Student: The target is Arabidopsis thaliana homoarginine-6-hydroxylase 2-ODD-C23.2: MVIYHRKVVFTYVRAKRFYHFLNIEMVTDFKSLLPVIDISPLLAKCDDFDMAEDAGVVEVVGKLDRACRDVGFFYVIGHGISDDLINKVKEMTHQFFELPYEEKLKIKITPTAGYRGYQRIGVNFTSGKQDMHEAIDCYREFKQGKHGDIGKVLEGPNQWPGNPQEYKDLMEKYIKLCTDLSRNILRGISLALGGSPYEFEGKMLRDPFWVMRIIGYPGVNQENVIGCGAHTDYGLLTLINQDDDKTALQVKNVDGDWIPAIPIPGSFICNIGDMLTILSNGVYQSTLHKVINNSPKYRVCVAFFYETNFEAEVEPLDIFKEKHPRKETSQVAKRVVYGQHLINKVLTTFANLVENS

The starting minibinder has 114 residues: DERVKRLIEMAEYLLKEAEELIKNGDLEEAIKAAEWLLLEVKYLIFLARMLMEQGDLEAARRLLQLATELINLAQEIVDLALKLNPDSEEAKRLLEEVKKLIDRLEQLLEEIKN

Predicted complex (target, then binder):
């Protein structure tokens, strides 16, 4: 306990110093800062049947509720994933993206590879504008036939970078940890919405699909280069592991202002997605965000997307309809089939990629 | 009310599926089913506590009895898994969960008596 309290204070002070160093002339308006949440009390109790009554959990749940009602983005500290692993994921990703183009193409996206693999710089567009990044797309692997004809297009293994077998093993370990972390954060979010801890682990949610985008943003010599255009995330929860030494991610707050998500070493940036908006009956809204690059340095970002079950028909959960009767009609009324939407997006993205090559 | 009905139906389905997986020797899938059985037990316990707080002790008792059936099956799966692979970290973790849930379930059943 004492060690956790000391680490929390130290990390929080470092975050404030980063904001001051990066914004020497800023007006010191803290309403433009993302919340920093130490979730270690939640993780200590998240497997206990009486976690909802633990005072530490109650405190974390309150912070999650405020963050999700306000900006929908927050830093996560006390998550239990080692700094060594978090940094090694980024280091090995830097090494891959530094390879010659011909080497990266060995794992390029193809239909035969289940639409998994490498995408070169400049083939992705958001809202008609070119995104200046390269990426590796990875999806949860599943047994042949598990998701019927719809899932067939995504069957097969992920294409991991070649020679170091270590990359594949490292990333599979990392994905397992991110999956567990996301589930545990969602138990806190479920409590924040007034449900049981397990509302996001019901029949259509307890065997979650996941998506991972491993993204490289080339350095630029000019200002305001679009690395990734403004969008919301589709799933439930996103964990972002990014390089520590510059700010490029911007988040749109409830006042309509774009605020910077300044990297905090050792943290994840965490945000909610469209499926969580639907499931919460609109209580939590997914958040527009973008990547604007102003740095000559190459920047890596590894985004893990925690989703529903592939076959889920997503609609507001009954308990949240009861506890939070709806006043907004358009978005929350939708019933969405996750897997069909995912496949449509995958096929559309690939078709556009081929057209723009 | 409707949530309780669906929960009972899901628990009965998981019980049947787990029994078949054990019979067919699909141990890895059976362990995953045990994990889901324990998740259902946690949800049943949460709902039972809400019903006790509302004074509906008979409904709470039925949920706890179903939870007992699920725990017993999960324990059988975990015991088998540890017999076949004593070093399974997943089975060891599940065994600890089973013990904690049994204790909690017994506590709640005693509270209903009073």
């Amino acid at each position: 306990m004492v060690i956790y309290h000391r680490k929390v204070v130290f990390t929080y002070v470092r975050a404030k110093r980063f904001y001051h160093f990066l914004n020497i002339e800023m007006v010191t308006d803290f309403k433009s800062l993302l919340p920093v949440i130490d979730i270690s009390p939640l993780l200590a109790k998240c497997d206990d049947f009486d976690m909802a009554e633990d005072a530490g959990v109650v405190e974390v749940v309150g912070k999650l509720d405020r963050a999700c009602r306000d900006v929908g983005f927050f830093y996560v500290i006390g998550h239990g994933i080692s700094d060594d692993l978090i940094n090694k994921v980024k280091e090995m990703t830097h090494q891959f993206f530094e390879l010659p183009y011909e080497e990266k193409l060995k794992i390029k996206i193809t239909p035969t590879a289940g639409y998994r693999g490498y995408q070169r710089i400049g083939v992705n567009f958001t809202s008609g504008k070119q995104d200046m990044h390269e990426a590796i797309d990875c999806y949860r692997e599943f047994k042949q036939g598990k998701h019927g004809d719809i899932g067939k297009v995504l069957e097969g293994p992920n294409q991991w970078p070649g020679n170091p077998q270590e990359y594949k093993d490292l990333m599979e370990k990392y994905i397992k940890l991110c999956t567990d972390l996301s589930r545990n954060i969602l138990r806190g979010i479920s409590l924040a919405l007034g449900g049981s801890p397990y509302e996001f682990e019901g029949k259509m949610l307890r065997d979650p699909f996941w998506v991972m985008r491993i993204i490289g943003y080339p350095g630029v010599n000019q200002e305001n280069v679009i690395g990734c255009g403004a969008h919301t995330d589709y799933g439930l929860l996103t964990l972002i592991n990014q390089d520590d030494d510059k700010t490029a991610l911007q988040v749109k707050n409830v006042d309509g202002d774009w605020i910077p998500a300044i990297p905090i070493p050792g943290s994840f940036i965490c945000n909610i997605g469209d499926m969580l908006t639907i499931l919460s009956n609109g209580v939590y809204q997914s958040t527009l965000h973008k990547v604007i690059n102003n740095s000559p340095k190459y920047r890596v970002c590894v985004a893990f997307f925690y989703e529903t079950n592939f076959e889920a028909e997503v609609e507001p959960l009954d308990i949240f309809k009861e506890k939070h009767p709806r006043k907004e009609t358009s978005q929350v009324a939708k019933r969405v089939v996750y897997g069909q939407h995912l496949i449509n997006k995958v096929l559309t993205t690939f078709a556009n990629l081929v057209e723009n090559s | 009310d409707e949530r309780v009905k669906r929960l009972i139906e899901m628990a009965e389905y998981l019980l049947k599926e787990a029994e078949e997986l054990i019979k067919n020797g699909d141990l890895e899938e059976a362990i995953k089913a045990a994990e889901w059985l324990l998740l259902e037990v946690k949800y049943l316990i949460f709902l039972a506590r809400m019903l006790m707080e509302q004074g509906d002790l008979e409904a709470a008792r039925r949920l706890l009895q179903l939870a007992t059936e699920l725990i017993n099956l999960a324990q059988e799966i975990v015991d088998l898994a540890l017999k076949l692979n004593p070093d399974s970290e997943e089975a060891k973790r599940l065994l600890e969960e089973v013990k904690k849930l049994i204790d909690r379930l017994e506590q709640l059943l005693e509270e209903i008596k009073n």

Where does it sit?

Tutor: Mostly on target loops. Binder helix 2 lays Trp36, Leu39, Tyr43 and Phe46 along the target's Ser196 to Asp207 stretch. Helix 1 reaches target Lys203, Asp318 and Ile319, and helix 4 rests on target Phe49. All structures and effects on binding here are computed estimates, untested by experiment.

Student: For the first step, evaluate the effect of Leu101Met and Arg104Phe on affinity.

Tutor: No discernible effect is predicted, so the starting design remains the running best. Both helix 4 positions lie against target Phe49 before and after, and making the pair more hydrophobic apparently adds little.

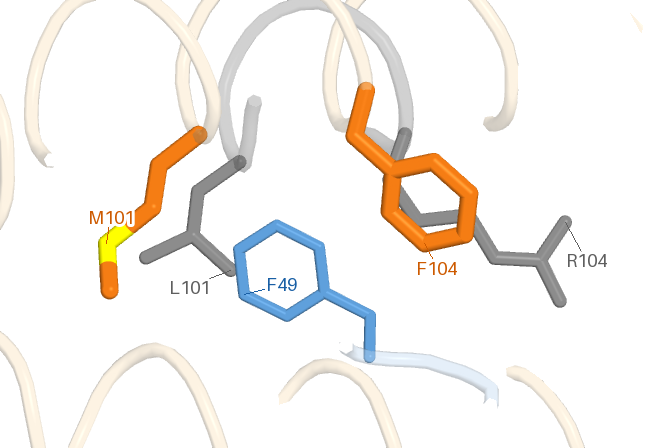
Leu101Met and Arg104Phe beside target Phe49, with old side chains gray, new ones orange and target residues blue. Throughout, dashed lines are the polar contacts of just the one model drawn; the discussion ignores those that don't recur across predictions.

Student: Does binding survive Met10Leu and Tyr13Glu intact?

Tutor: Yes, and predicted binding improves, so both carry forward. Leu10 rests on target Lys203 as methionine did. Tyr13 had no steady partner, whereas Glu13 forms a salt bridge with that lysine. The charge pairing is the likelier cause, though the substitutions come together.

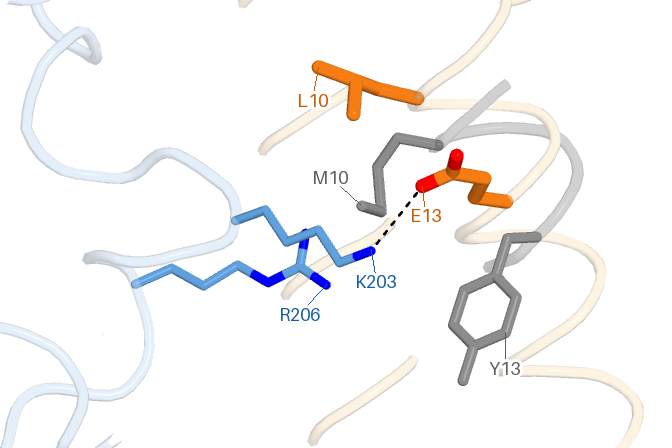
Met10Leu and Tyr13Glu with target Lys203 and Arg206.

Student: How would you categorise Leu10Phe, Glu40Met and Leu47Ala?

Tutor: Strongly affinity-reducing in the prediction, and none is kept. Previously, Leu10 touched target Lys203, Glu40 paired with target Arg206, and Leu47 had no lasting contact. The variant cannot be placed reliably, so blaming the removed charge is only a guess.

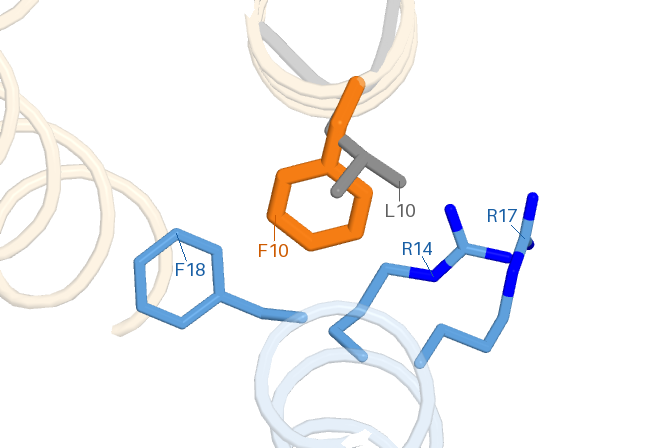
Leu10Phe with target Arg14, Arg17 and Phe18, the earlier binder superposed on the variant.

Student: Would Ala30Leu help or hurt the interaction?

Tutor: Neither, really, as modelled, so the running best stands. Neither side chain at this helix 2 position engages the target steadily. Neighbouring binder Glu29 gains a salt bridge to target Lys143 without evident benefit.

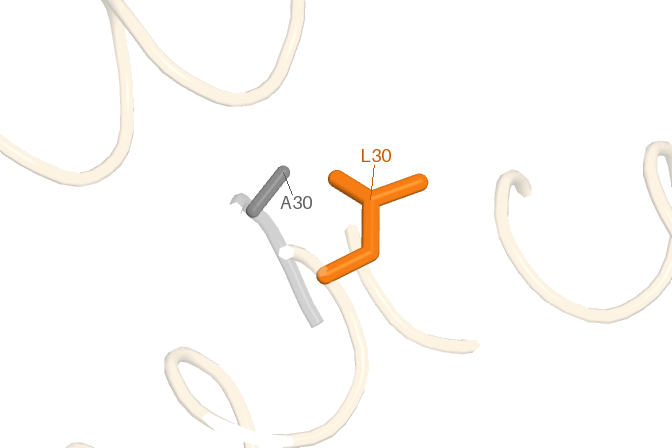
Ala30Leu, with no target residue close enough to draw.

Student: After Ala33Leu and Leu47Met, does the binder bind more or less avidly?

Tutor: Slightly more avidly, the prediction suggests, and both are kept. These helix 2 positions make no steady target contact before or after, so the contacts leave this small gain unexplained.

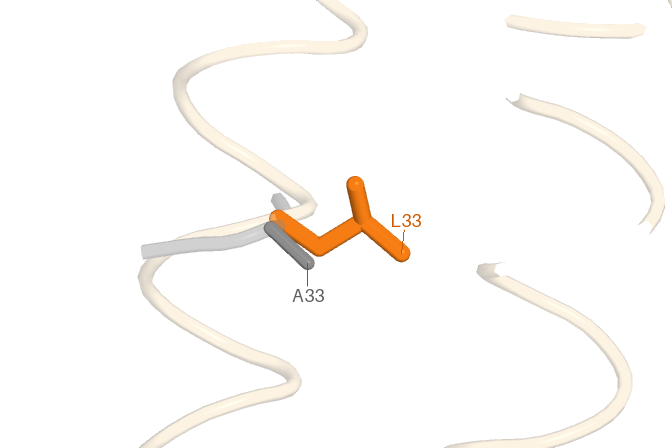
Ala33Leu, with no target residue within drawing range.

Student: Tell me whether a variant with Leu10Phe, Leu33Ala and Met47Leu binds less or more avidly than the running best.

Tutor: About equally, by prediction, so it is not adopted. Phe10 takes over leucine's contact with target Lys203, while positions 33 and 47 still lack partners. Phenylalanine is thus tolerated, which points to Glu40Met, Leu47Ala or the combination for the earlier large loss.

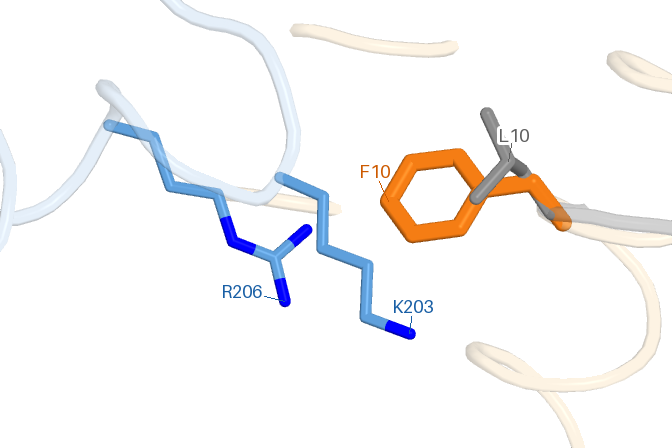
Leu10Phe with target Lys203 and Arg206.

Student: What is the effect of Leu10Gln, Trp36Tyr and Arg104Gln on affinity?

Tutor: Predicted affinity decreases, and the set is dropped. Gln10 lets go of target Lys203. Gln104 stays on target Phe49 but, being neutral, loses arginine's salt bridge to target Asp50. Tyr36 keeps tryptophan's contacts with target Arg206 and Asp207, adding a hydrogen bond to the latter. The whole binder also shifts, and no single substitution can be blamed.

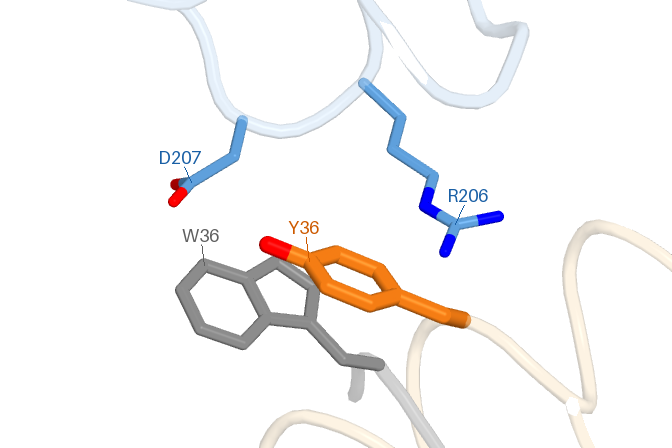
Trp36Tyr with target Arg206 and Asp207.

Student: Does binding survive Arg3Ala, Leu10Ala, Leu33Ala and Met47Tyr?

Tutor: Yes, and it is predicted to improve, giving a new running best. Unlike methionine, Tyr47 reaches the target, lying against Ser196 and Ile319 and hydrogen bonding to Glu199. Ala3 gives up a glancing contact with target Ile319, Ala10 leaves target Lys203, and position 33 remains out of contact. Meanwhile binder Glu13 settles against Lys203, and binder Glu17 pairs with target Arg206. Any of these gains could contribute.

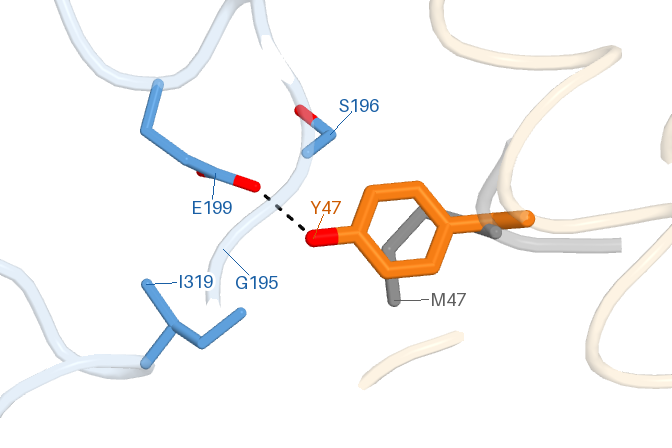
Met47Tyr with target Gly195, Ser196, Glu199 and Ile319.

Student: Categorise Glu13Tyr, Phe46Val and Arg104Asn.

Tutor: Affinity-reducing, by a large predicted margin, so the running best holds. Glu13 had paired with target Lys203, Phe46 had covered target Ser196 and Pro197, and Arg104 had met target Phe49 and Asp50. Removing two charges and a broad ring plausibly costs too much, but the variant has no dependable placement from which to read new contacts.

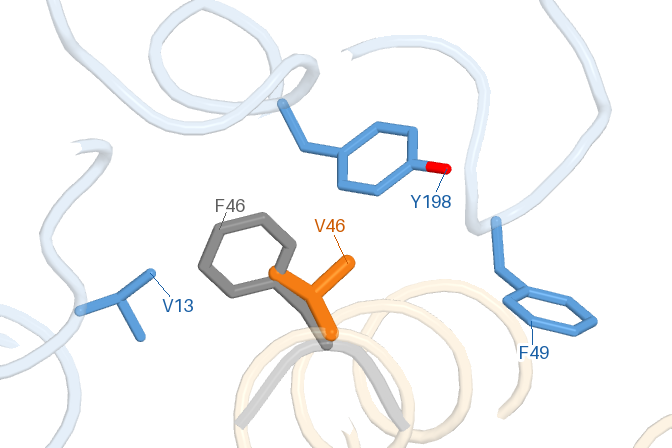
Phe46Val with target Val13, Phe49 and Tyr198, the earlier binder superposed on the variant.

Student: Would Leu14Glu, Glu17Tyr and Leu39Trp help or hurt?

Tutor: They are expected to hurt, and are left behind. Glu14 forms a salt bridge with target Arg206, which leucine only grazed, but Tyr17 surrenders its own. Trp39 keeps target Glu201 while trading target Tyr198 for Arg206, and binder Glu13 loses target Lys203 altogether. The bulky ring may fit poorly, though this step does not isolate it.

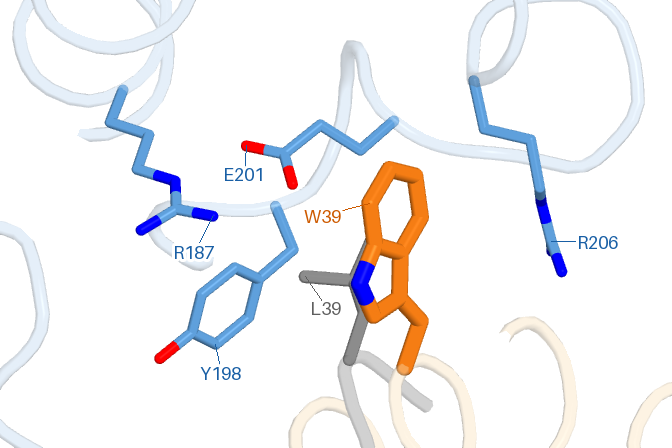
Leu39Trp with target Arg187, Tyr198, Glu201 and Arg206.

Student: After Ala3Arg, Ala30Leu and Tyr47Glu, is binding more or less avid?

Tutor: More avid, it seems from the prediction, and all three carry forward. Where alanine had no partner, Arg3 forms a salt bridge with target Glu199 and leans on target Ile319. Position 30 stays out of contact. Glu47 loses tyrosine's contacts and puts a negative charge near the equally negative Glu199. That looks unfavourable, so perhaps Arg3 compensates.

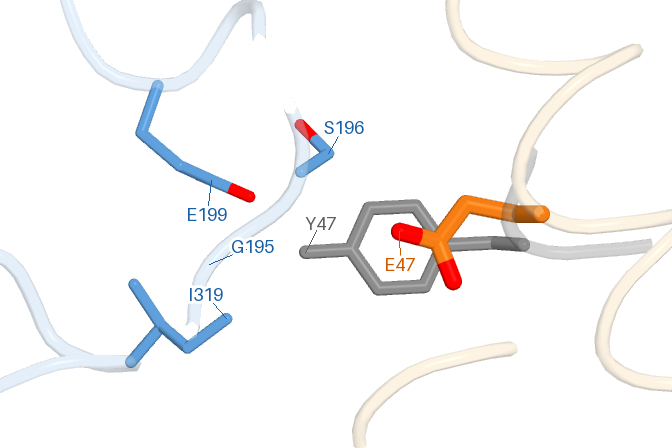
Tyr47Glu with target Gly195, Ser196, Glu199 and Ile319.

Student: Does the Arg6Lys variant bind less or more avidly than the running best?

Tutor: Equally avidly, as computed, so Arg6 stays. On helix 1, arginine touches target Asp318 and pairs with target Glu322, while lysine pairs with Asp318. Either positive side chain seems to suit this acidic patch.

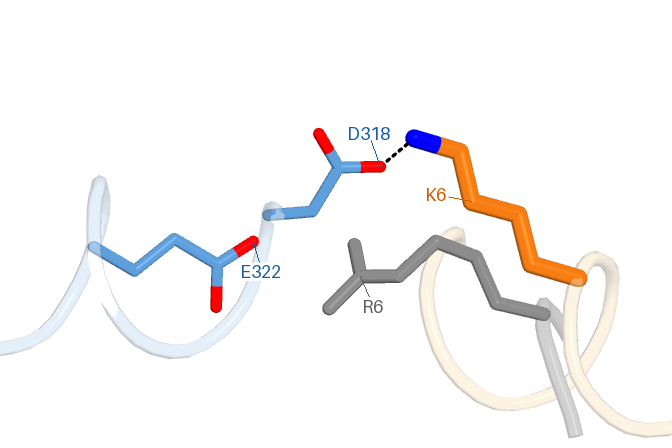
Arg6Lys with target Asp318 and Glu322.

Student: Evaluate the effect of Leu101Ala.

Tutor: Predicted affinity increases, and Ala101 is kept. It still touches target Phe49, and binder Lys42 now also lies against that ring and hydrogen bonds to the backbone of target Asp47. This lone substitution earns the credit, perhaps because a smaller side chain lets the target loop settle closer.

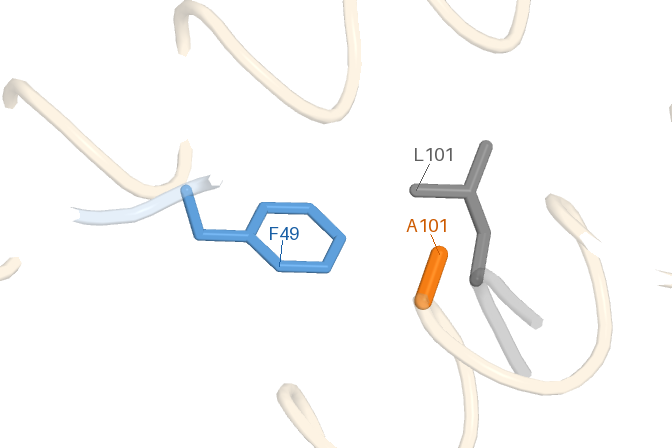
Leu101Ala with target Phe49.

Student: Does binding come through Glu40Asp and Glu47Tyr intact?

Tutor: Intact but no better, by prediction, so neither is retained. Glu40 has no steady partner by now, whereas Asp40 pairs with target Arg206. Tyr47 replaces the like-charge approach to target Glu199 with a hydrogen bond and touches target Ser196. However, binder Arg6 loses target Asp318 and Glu322, and binder Glu13 no longer nestles against target Lys203, possibly cancelling the gains.

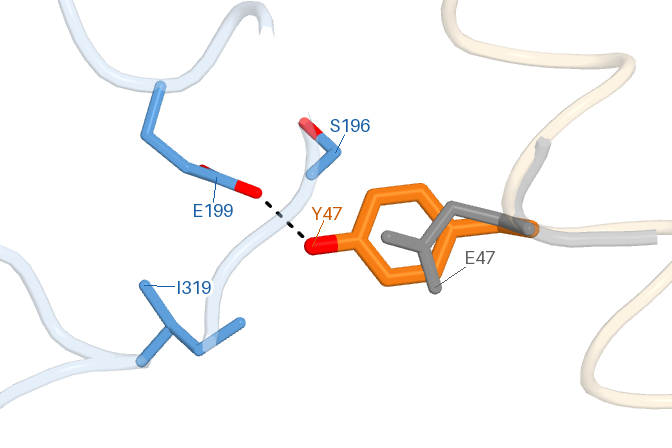
Glu47Tyr with target Ser196, Glu199 and Ile319.

Student: Which category fits Glu40Ile with Ala101Ile?

Tutor: Sharply affinity-reducing, as modelled, and both are discarded. Position 40 lacks a steady contact either way, and Ile101 still meets target Phe49. Binder Arg6 and Glu13 lose the same contacts as in the previous, neutral step, so those losses hardly explain the drop. Branched bulk at 101 or the missing acid at 40 might.

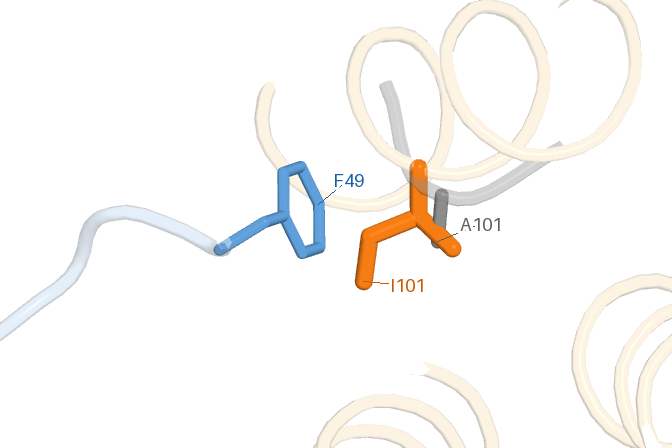
Ala101Ile with target Phe49.

Student: Would Leu39Ile help or hurt?

Tutor: It is predicted to help, and it joins the running best. Ile39 lies against target Tyr198 and Glu201, as leucine did. Elsewhere, binder Leu14 now rests on target Arg206, and binder Trp36 hydrogen bonds to that residue's backbone. Branching nearer the backbone may seat helix 2 more snugly.

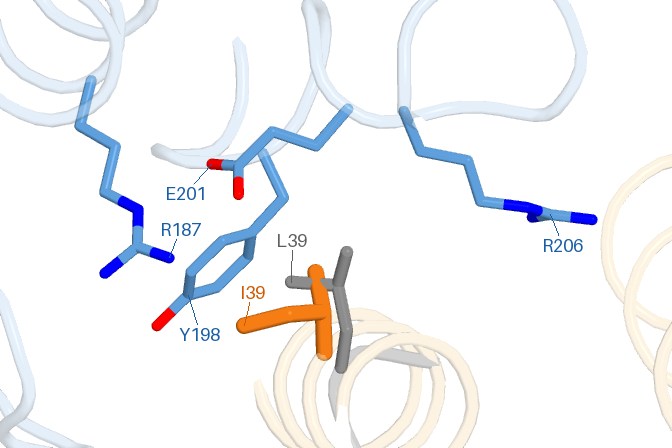
Leu39Ile with target Arg187, Tyr198, Glu201 and Arg206.

Student: Which design is best overall?

Tutor: That one, with a confidently modelled interface and far better predicted binding than the start: DERVKRLIEAAEELLKEAEELIKNGDLEELIKAAEWLLIEVKYLIFEARMLMEQGDLEAARRLLQLATELINLAQEIVDLALKLNPDSEEAKRLLEEVKKAIDRLEQLLEEIKN

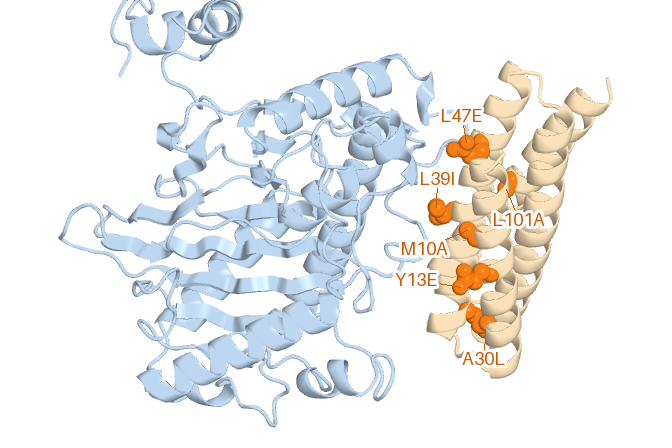
The final complex, with the target pale blue, the binder pale orange and side chains that differ from the start as orange spheres.

Student: So what does this target want from a binder?

Tutor: The predictions favor aromatic and aliphatic side chains on helix 2 against target residues 196 to 207: Trp36, Ile39, Tyr43 and Phe46, with isoleucine preferred to leucine at 39. Beside target Phe49, they favor a small Ala101, accompanied by Lys42 and Arg104.

Around these, they favor complementary charges. Binder Arg3, Arg6 and Arg104 meet target Glu199, Asp318 and Asp50 respectively, while binder Glu13 and Glu17 meet target Lys203 and Arg206. Binder positions 10 and 47 accept varied side chains.

They discourage hydrophobic replacements for binder Glu40, tryptophan at 39, isoleucine at 101, and stripping away Glu13, Phe46 and Arg104 together, although each warning rests on combined substitutions. A new contact deserves weighing against whatever the rest of the interface gives up.